# Editing a minibinder against a cyanobacterial DUF4351 protein

How does a binder cover greasy helical surfaces that are interspersed with charged side chains? That is the problem posed by this DUF4351 domain-containing protein from Cyanophyceae, where leucine, isoleucine and valine lie beside arginine and aspartate. Every structure and binding verdict here comes from computation, not experiment.

Target sequence: MPLLSRMEERGLQQGVERGTRQTRQSDIIRILQIRFETVPPELINAINSLEDISELQNLIVTSVTTNSLADFGQILSQNRNSDGSV

Starting binder, 84 residues: MSEEAIDIELQNEEFRKMLESAMKKLYKMYKANNGEDDDDDDDDDEGGSAQKISKKTYKKIKKILYKILKEQDKIAIKLIKELS

Backbone model:
Amino acid sequence: MPLLSRMEERGLQQGVERGTRQTRQSDIIRILQIRFETVPPELINAINSLEDISELQNLIVTSVTTNSLADFGQILSQNRNSDGSV
Amino acid sequence: MSEEAIDIELQNEEFRKMLESAMKKLYKMYKANNGEDDDDDDDDDEGGSAQKISKKTYKKIKKILYKILKEQDKIAIKLIKELS
Repeated sequence: MPLLSRMEERGLQQGVERGTRQTRQSDIIRILQIRFETVPPELINAINSLEDISELQNLIVTSVTTNSLADFGQILSQNRNSDGSV
Repeated sequence: MSEEAIDIELQNEEFRKMLESAMKKLYKMYKANNGEDDDDDDDDDEGGSAQKISKKTYKKIKKILYKILKEQDKIAIKLIKELS
């Protein structure tokens, strides 16, 4: 089983990352819904399009601490447009 | 010890600190709303700028954050075991 063990470890790690991403996306949306009742579909879509687990983890904290959906959306928008174009 | 296992442990600790900070902030938001009925009369000193949430909202979000914390710990332990 040694060779398959290496491939299994890579597959396991990728599966864990995919599951973690999906769970973090769902948790962010759930927290926002609890705080603000209604989350706009464009915001839900933007959250569900994020794949970077580190950004999603930051957004979990932001969803708890943000003052409004508008502020949360601005933070999310800045992450998507960080190219620095005028 | 594996370098990857150390990195996973450090990343998990950093996220845990972030979640604990969020839980503290959540508690302050709840405490500001809860007023003087629960514990102390010191709300005047600390209630300056905290956002307020209901007890129901506090409990729901706290449960979610605690679930995330537990799941992250399980994932980190599992990955470290697989790499060790």

The binder meets the target with two helices. Each variant is compared with the reference, the best design so far. All edits are in the binder.

## Gln51Glu, Ile64Ala and Lys67Asp

Is predicted binding tighter, looser or the same with these edits?

Result: About the same, so the starting design remains the reference. In helix 2, Ile64 rests against target Asp27, Arg30 and Ile31, whereas alanine only grazes Arg30 and Ile34. Asp67 gives up lysine's salt bridge to target Asp27 but also removes a positive charge near Arg30, so the effects may offset. Loop residue Glu51 makes no lasting contact.

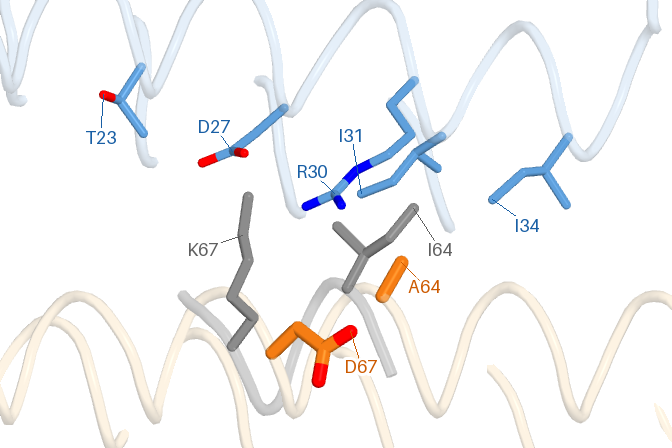
Ile64Ala and Lys67Asp near target Asp27, Arg30, Ile31 and Ile34, with old side chains gray, new ones orange and target residues blue. The close-ups each come from a single predicted structure, whose polar contacts are dashed; a bond that most other predictions lack is treated as absent in the text.

## Phe15Tyr, Met29Ile and Gln72Arg

Is a colleague right to expect this variant to bind more poorly?

Result: Yes, predicted binding is weaker. Tyr15 keeps phenylalanine's contacts and adds a hydrogen bond to target Arg24. Arg72, however, replaces glutamine's hydrogen bond to that same arginine with a like charge, a plausible source of repulsion. Position 29 remains marginal.

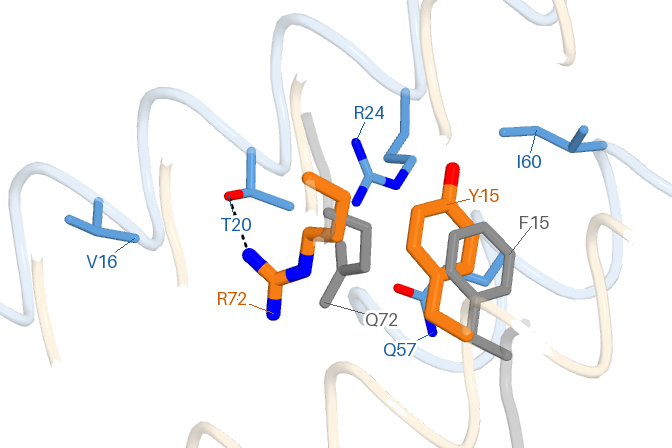
Phe15Tyr and Gln72Arg near target Arg24, Gln57 and Ile60.

## Met18Leu, Ile61Asp and Glu82Asp

Would these edits be predicted to mature affinity?

Result: No, predicted affinity falls sharply, and the model cannot place the binder reliably. In the reference, Ile61 nestles against target Ile31, Ile34 and Arg35. Burying a carboxylate beside those isoleucines is probably costly, although the other edits may contribute.

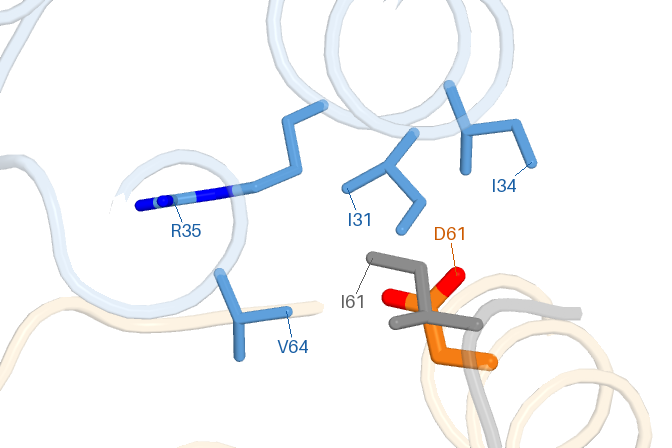
Ile61Asp laid onto the earlier design's pose, near target Ile31, Ile34, Arg35 and Val64.

## Met29Lys, Ile64Phe and Glu82Leu

What is the computed verdict: tighter, looser or unchanged?

Result: Tighter, and this variant becomes the reference. Phe64 meets target Asp27, Arg30 and Ile31 as isoleucine does, perhaps covering them more fully. Lys29, in helix 1, gains a hydrogen bond to target Asn67 despite lying near positive Arg35. Leu82 loses glutamate's contact with target Leu12, and the Lys67 salt bridge disappears. No single edit can be credited.

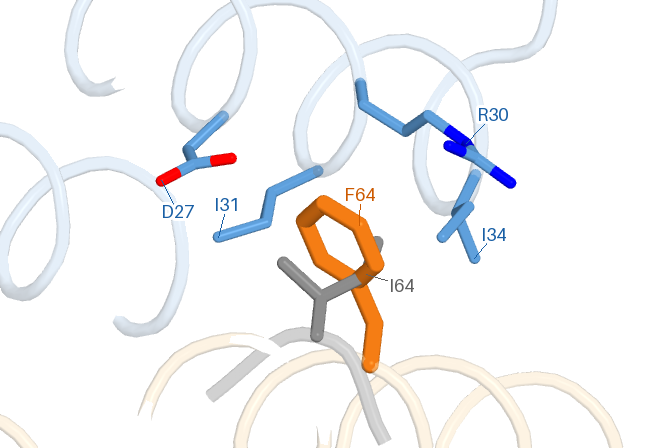
Ile64Phe beside target Asp27, Arg30, Ile31 and Ile34.

## Ala22Phe

A colleague expects Ala22Phe to weaken binding. Does the prediction agree?

Result: Yes, by a large margin. Ala22, in helix 1, sits against target Val61. Phenylalanine also reaches Val64 and Thr65, but the binder shifts, separating Lys25 from target Thr65 and Lys29 from target Asn67. The ring seems too large for this close approach.

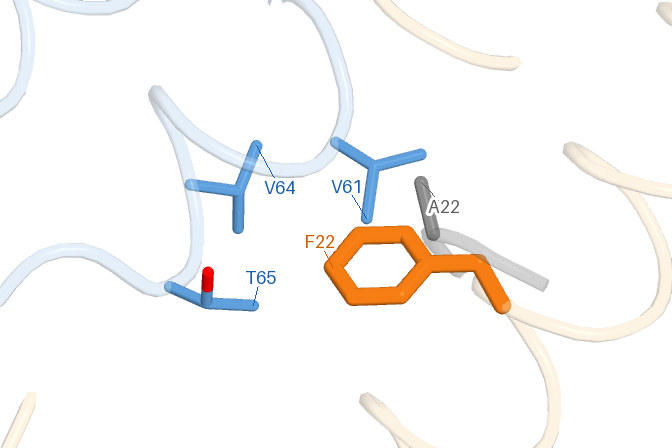
Ala22Phe beside target Val61, Val64 and Thr65.

## Met1Gln, Ala22Pro and Leu79Met

Does this combination count as affinity maturation in the model?

Result: No, it erodes predicted affinity. Pro22 touches target Val64 as well as Val61, while Met79 preserves leucine's contacts with target Leu12 and Val16. Neither Met1 nor Gln1 engages the target steadily. The contacts do not explain the decline, but proline may strain helix 1.

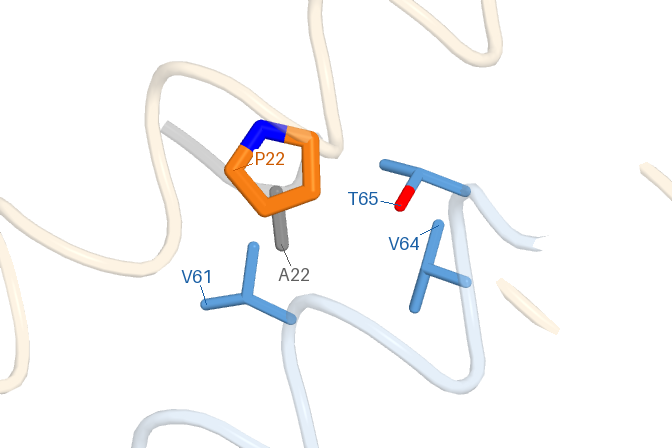
Ala22Pro beside target Val61, Val64 and Thr65.

## Ile61Gln, Leu65Ile and Leu79Pro

Should we expect tighter, looser or similar binding?

Result: Predicted binding is much looser, and the pose moves. Gln61 retains target Arg35 but loses Ile34. Pro79 abandons target Leu12 and Val16 and may distort helix 2. Ile65 settles against target Val64, which apparently cannot make up for the hydrophobic contacts lost.

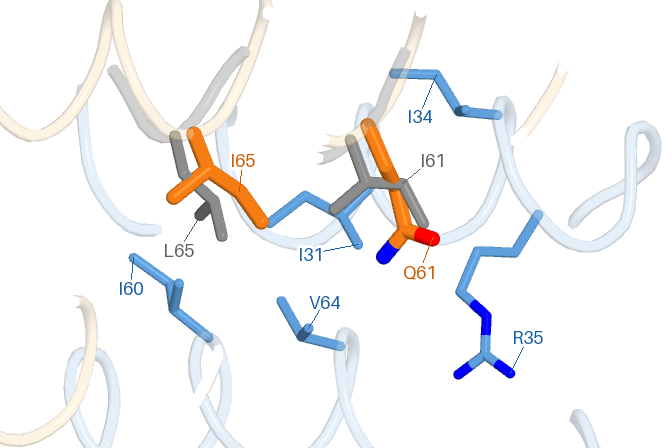
Ile61Gln and Leu65Ile near target Ile31, Ile34, Arg35, Ile60 and Val64.

## Lys29Phe, Leu65Met and Leu79Phe

Is it true, as a colleague suspects, that this variant binds less well?

Result: Yes, according to the prediction. Phe29 cannot form lysine's hydrogen bond to target Asn67 and merely brushes it. Phe79 exchanges target Leu12 for Gln13 while keeping Val16, and Met65 leans on target Val64. Losing either the hydrogen bond or the Leu12 contact could be responsible.

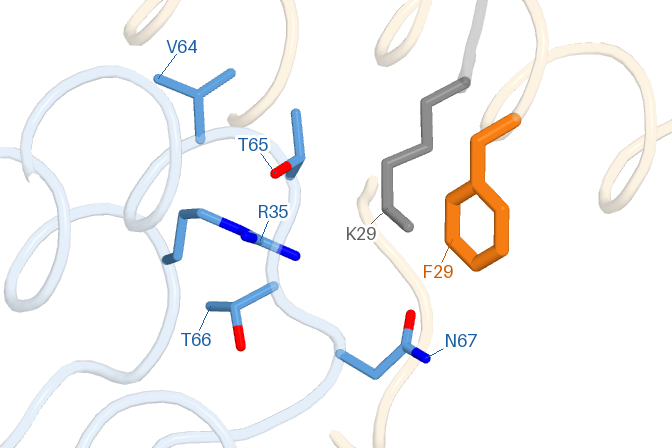
Lys29Phe near target Arg35, Val64, Thr65 and Asn67.

## Met18Asn, Lys25Leu and Phe64Asp

Are these edits expected to mature affinity?

Result: No, computed affinity drops steeply and the binder shifts. Asp64 forms a salt bridge with target Arg30 but loses the ring's contacts with Asp27 and Ile31. In helix 1, Asn18 and Leu25 only skim the surface around target Asn58 and Thr65, where their predecessors sit firmly. The salt bridge seems a poor trade for this packing.

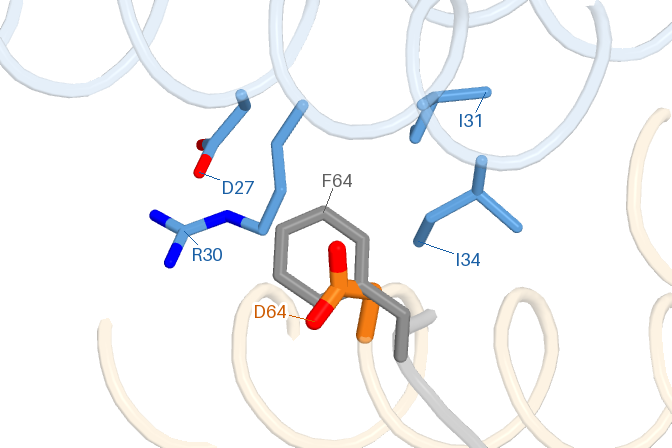
Phe64Asp beside target Asp27, Arg30, Ile31 and Ile34.

## Met1Ser

What does the model say of Met1Ser: tighter, looser or the same?

Result: Tighter, and the edit is carried into the reference. Met1 has no stable partner, whereas Ser1 makes a backbone hydrogen bond to target Glu9. The smaller side chain may let the binder's N-terminus approach that carboxylate.

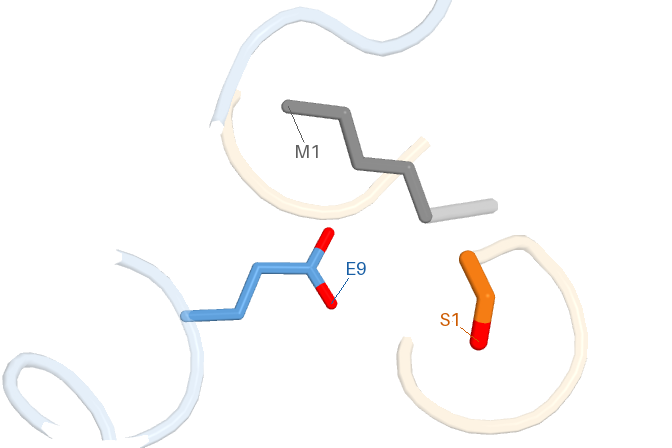
Met1Ser beside target Glu9.

## Met18Val, Lys25Leu and Leu69Met

Would a colleague be right to forecast poorer binding here?

Result: No, predicted binding is stronger, making this the reference. Val18 keeps target Gln57 but releases Asn58 and Val61. Leu25 lies against target Thr65 as lysine does, and position 69 stays clear of the target. Elsewhere, loop residues Gln51 and Ile53 gain contacts with target Asn67 and Arg35, respectively. The benefit may therefore be indirect.

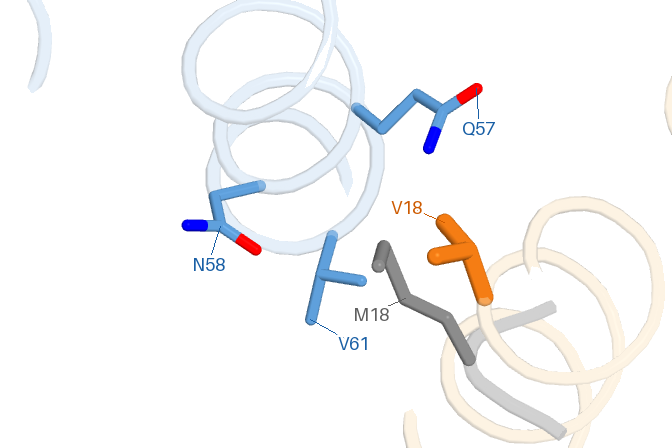
Met18Val near target Gln57, Asn58 and Val61.

## Ser1Pro

Is Ser1Pro an affinity-maturing edit by this computation?

Result: No, it lowers predicted affinity. The backbone hydrogen bond to target Glu9 vanishes, and nothing replaces it. Proline's ring constrains the backbone nitrogen and may spoil the geometry that serine allows.

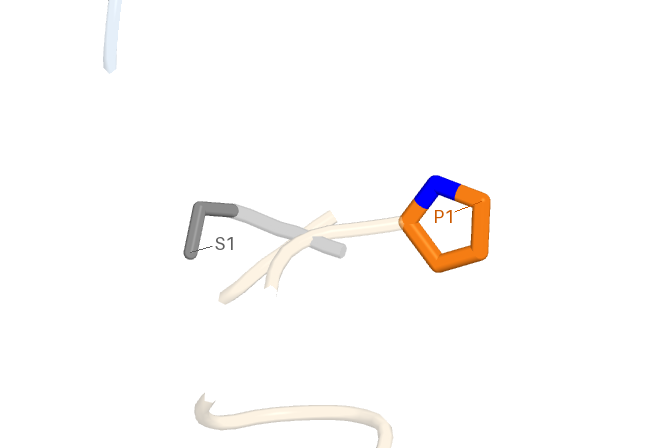
Ser1Pro, with the old binder laid onto the new pose and no target residue close enough to be drawn.

## Ser21Leu

Does Ser21Leu tighten, loosen or preserve modelled binding?

Result: Modelled binding is about the same, and Ser21 stays. Leucine turns a glancing touch on target Val61 into a full contact from helix 1. The chemistry matches, but the contacts do not reveal why no gain follows.

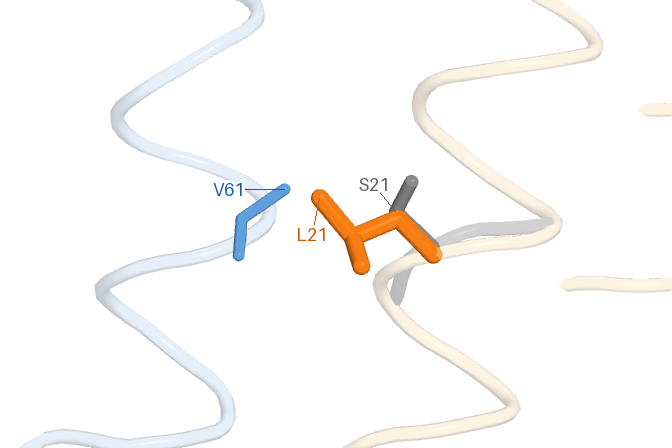
Ser21Leu beside target Val61.

## Phe15Leu

A colleague thinks Phe15Leu binds more poorly. Is that so?

Result: No, predicted binding is comparable, and Phe15 stays. Leucine still lies against target Arg24 and Gln57, though it misses Ile60, and binder Ile53 loses target Arg35. An aromatic ring appears dispensable here.

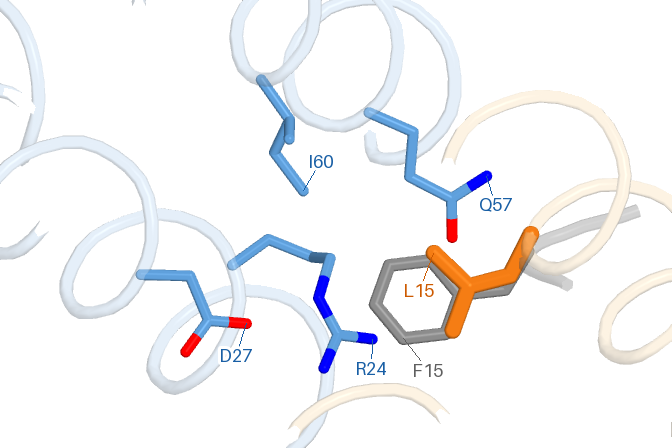
Phe15Leu near target Arg24, Asp27, Gln57 and Ile60.

## Glu14His, Asp42Glu and Leu83Phe

Would this set improve computed affinity?

Result: No, predicted affinity stays roughly flat, and the reference stands. At the end of helix 2, Phe83 adds target Leu4 and Gln13 to leucine's partners, Glu9 and Leu12. Binder Leu79 loses Leu12, however, so coverage may simply be redistributed. Position 14 remains peripheral, and loop position 42 has no steady partner.

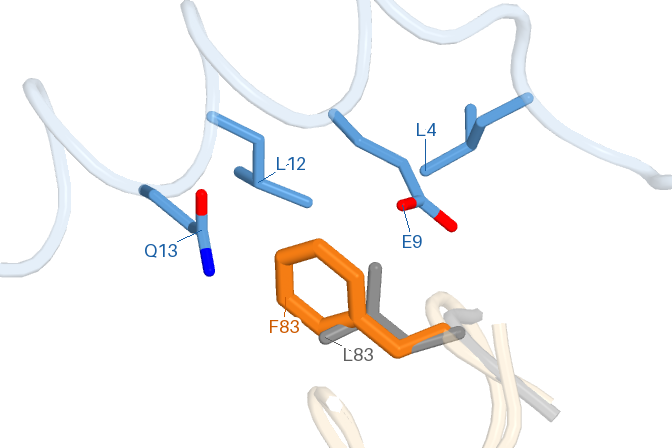
Leu83Phe beside target Leu4, Glu9, Leu12 and Gln13.

## Leu19Thr, Leu26Gln and Leu82Ala

Is the predicted fit tighter, looser or no different?

Result: Looser. Thr19 loses a faint contact with target Ile60, and Ala82 retains only a light touch on target Leu3. Gln26 still meets target Val64, but sets a polar amide against a greasy side chain. Removing these leucines may thin the hydrophobic interface or destabilize the binder, despite added contacts from Ile61 and Phe64.

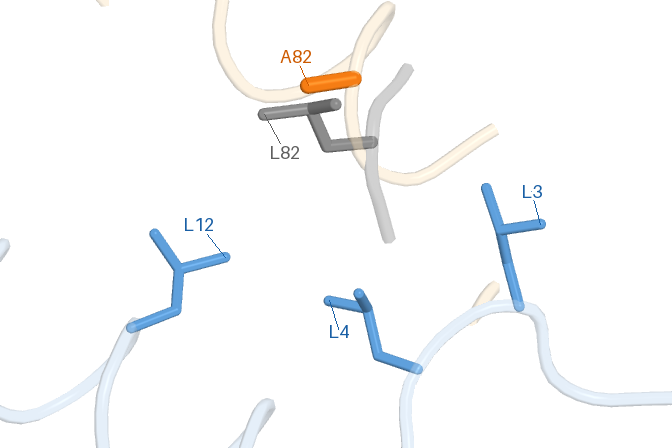
Leu82Ala near target Leu3, Leu4 and Leu12.

## The resulting design

The best design carries Met1Ser, Met18Val, Lys25Leu, Met29Lys, Ile64Phe, Leu69Met and Glu82Leu. It is predicted to bind far better than the starting design, with a confidently modelled interface.

Final sequence: SSEEAIDIELQNEEFRKVLESAMKLLYKKYKANNGEDDDDDDDDDEGGSAQKISKKTYKKIKKFLYKIMKEQDKIAIKLIKLLS

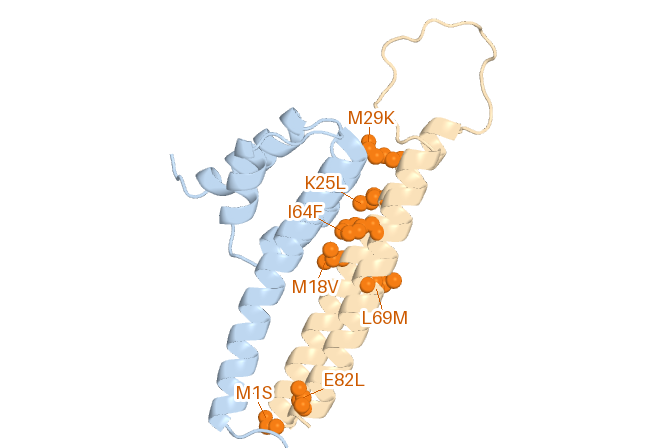
The whole final complex, with the target pale blue, the binder pale orange and side chains that differ from the start as orange spheres.

## What does this target want from a binder?

The predictions favor a largely hydrophobic face. On binder helix 1, they favor small Ala22 against target Val61, with Leu25 on Thr65, Leu26 on Val64, and phenylalanine or leucine at position 15 against Arg24 and Gln57. On helix 2, they favor Ile61 against target Ile34 and Arg35, Phe64 across Asp27, Arg30 and Ile31, and Leu79 against Leu12 and Val16.

The favored polar contacts join binder Ser1's backbone to target Glu9, Lys29 to target Asn67, and Gln72 to target Arg24. Only the preferences at positions 1, 15 and 22 among these rest on single edits; the others are inferred from combinations.

The predictions argue against bulk at position 22 and proline at position 1. More tentatively, they disfavor proline within the helices, polar replacements at 26 and 61, aspartate at 64, and a positive charge at 72. Extra contacts alone do not ensure tighter predicted binding.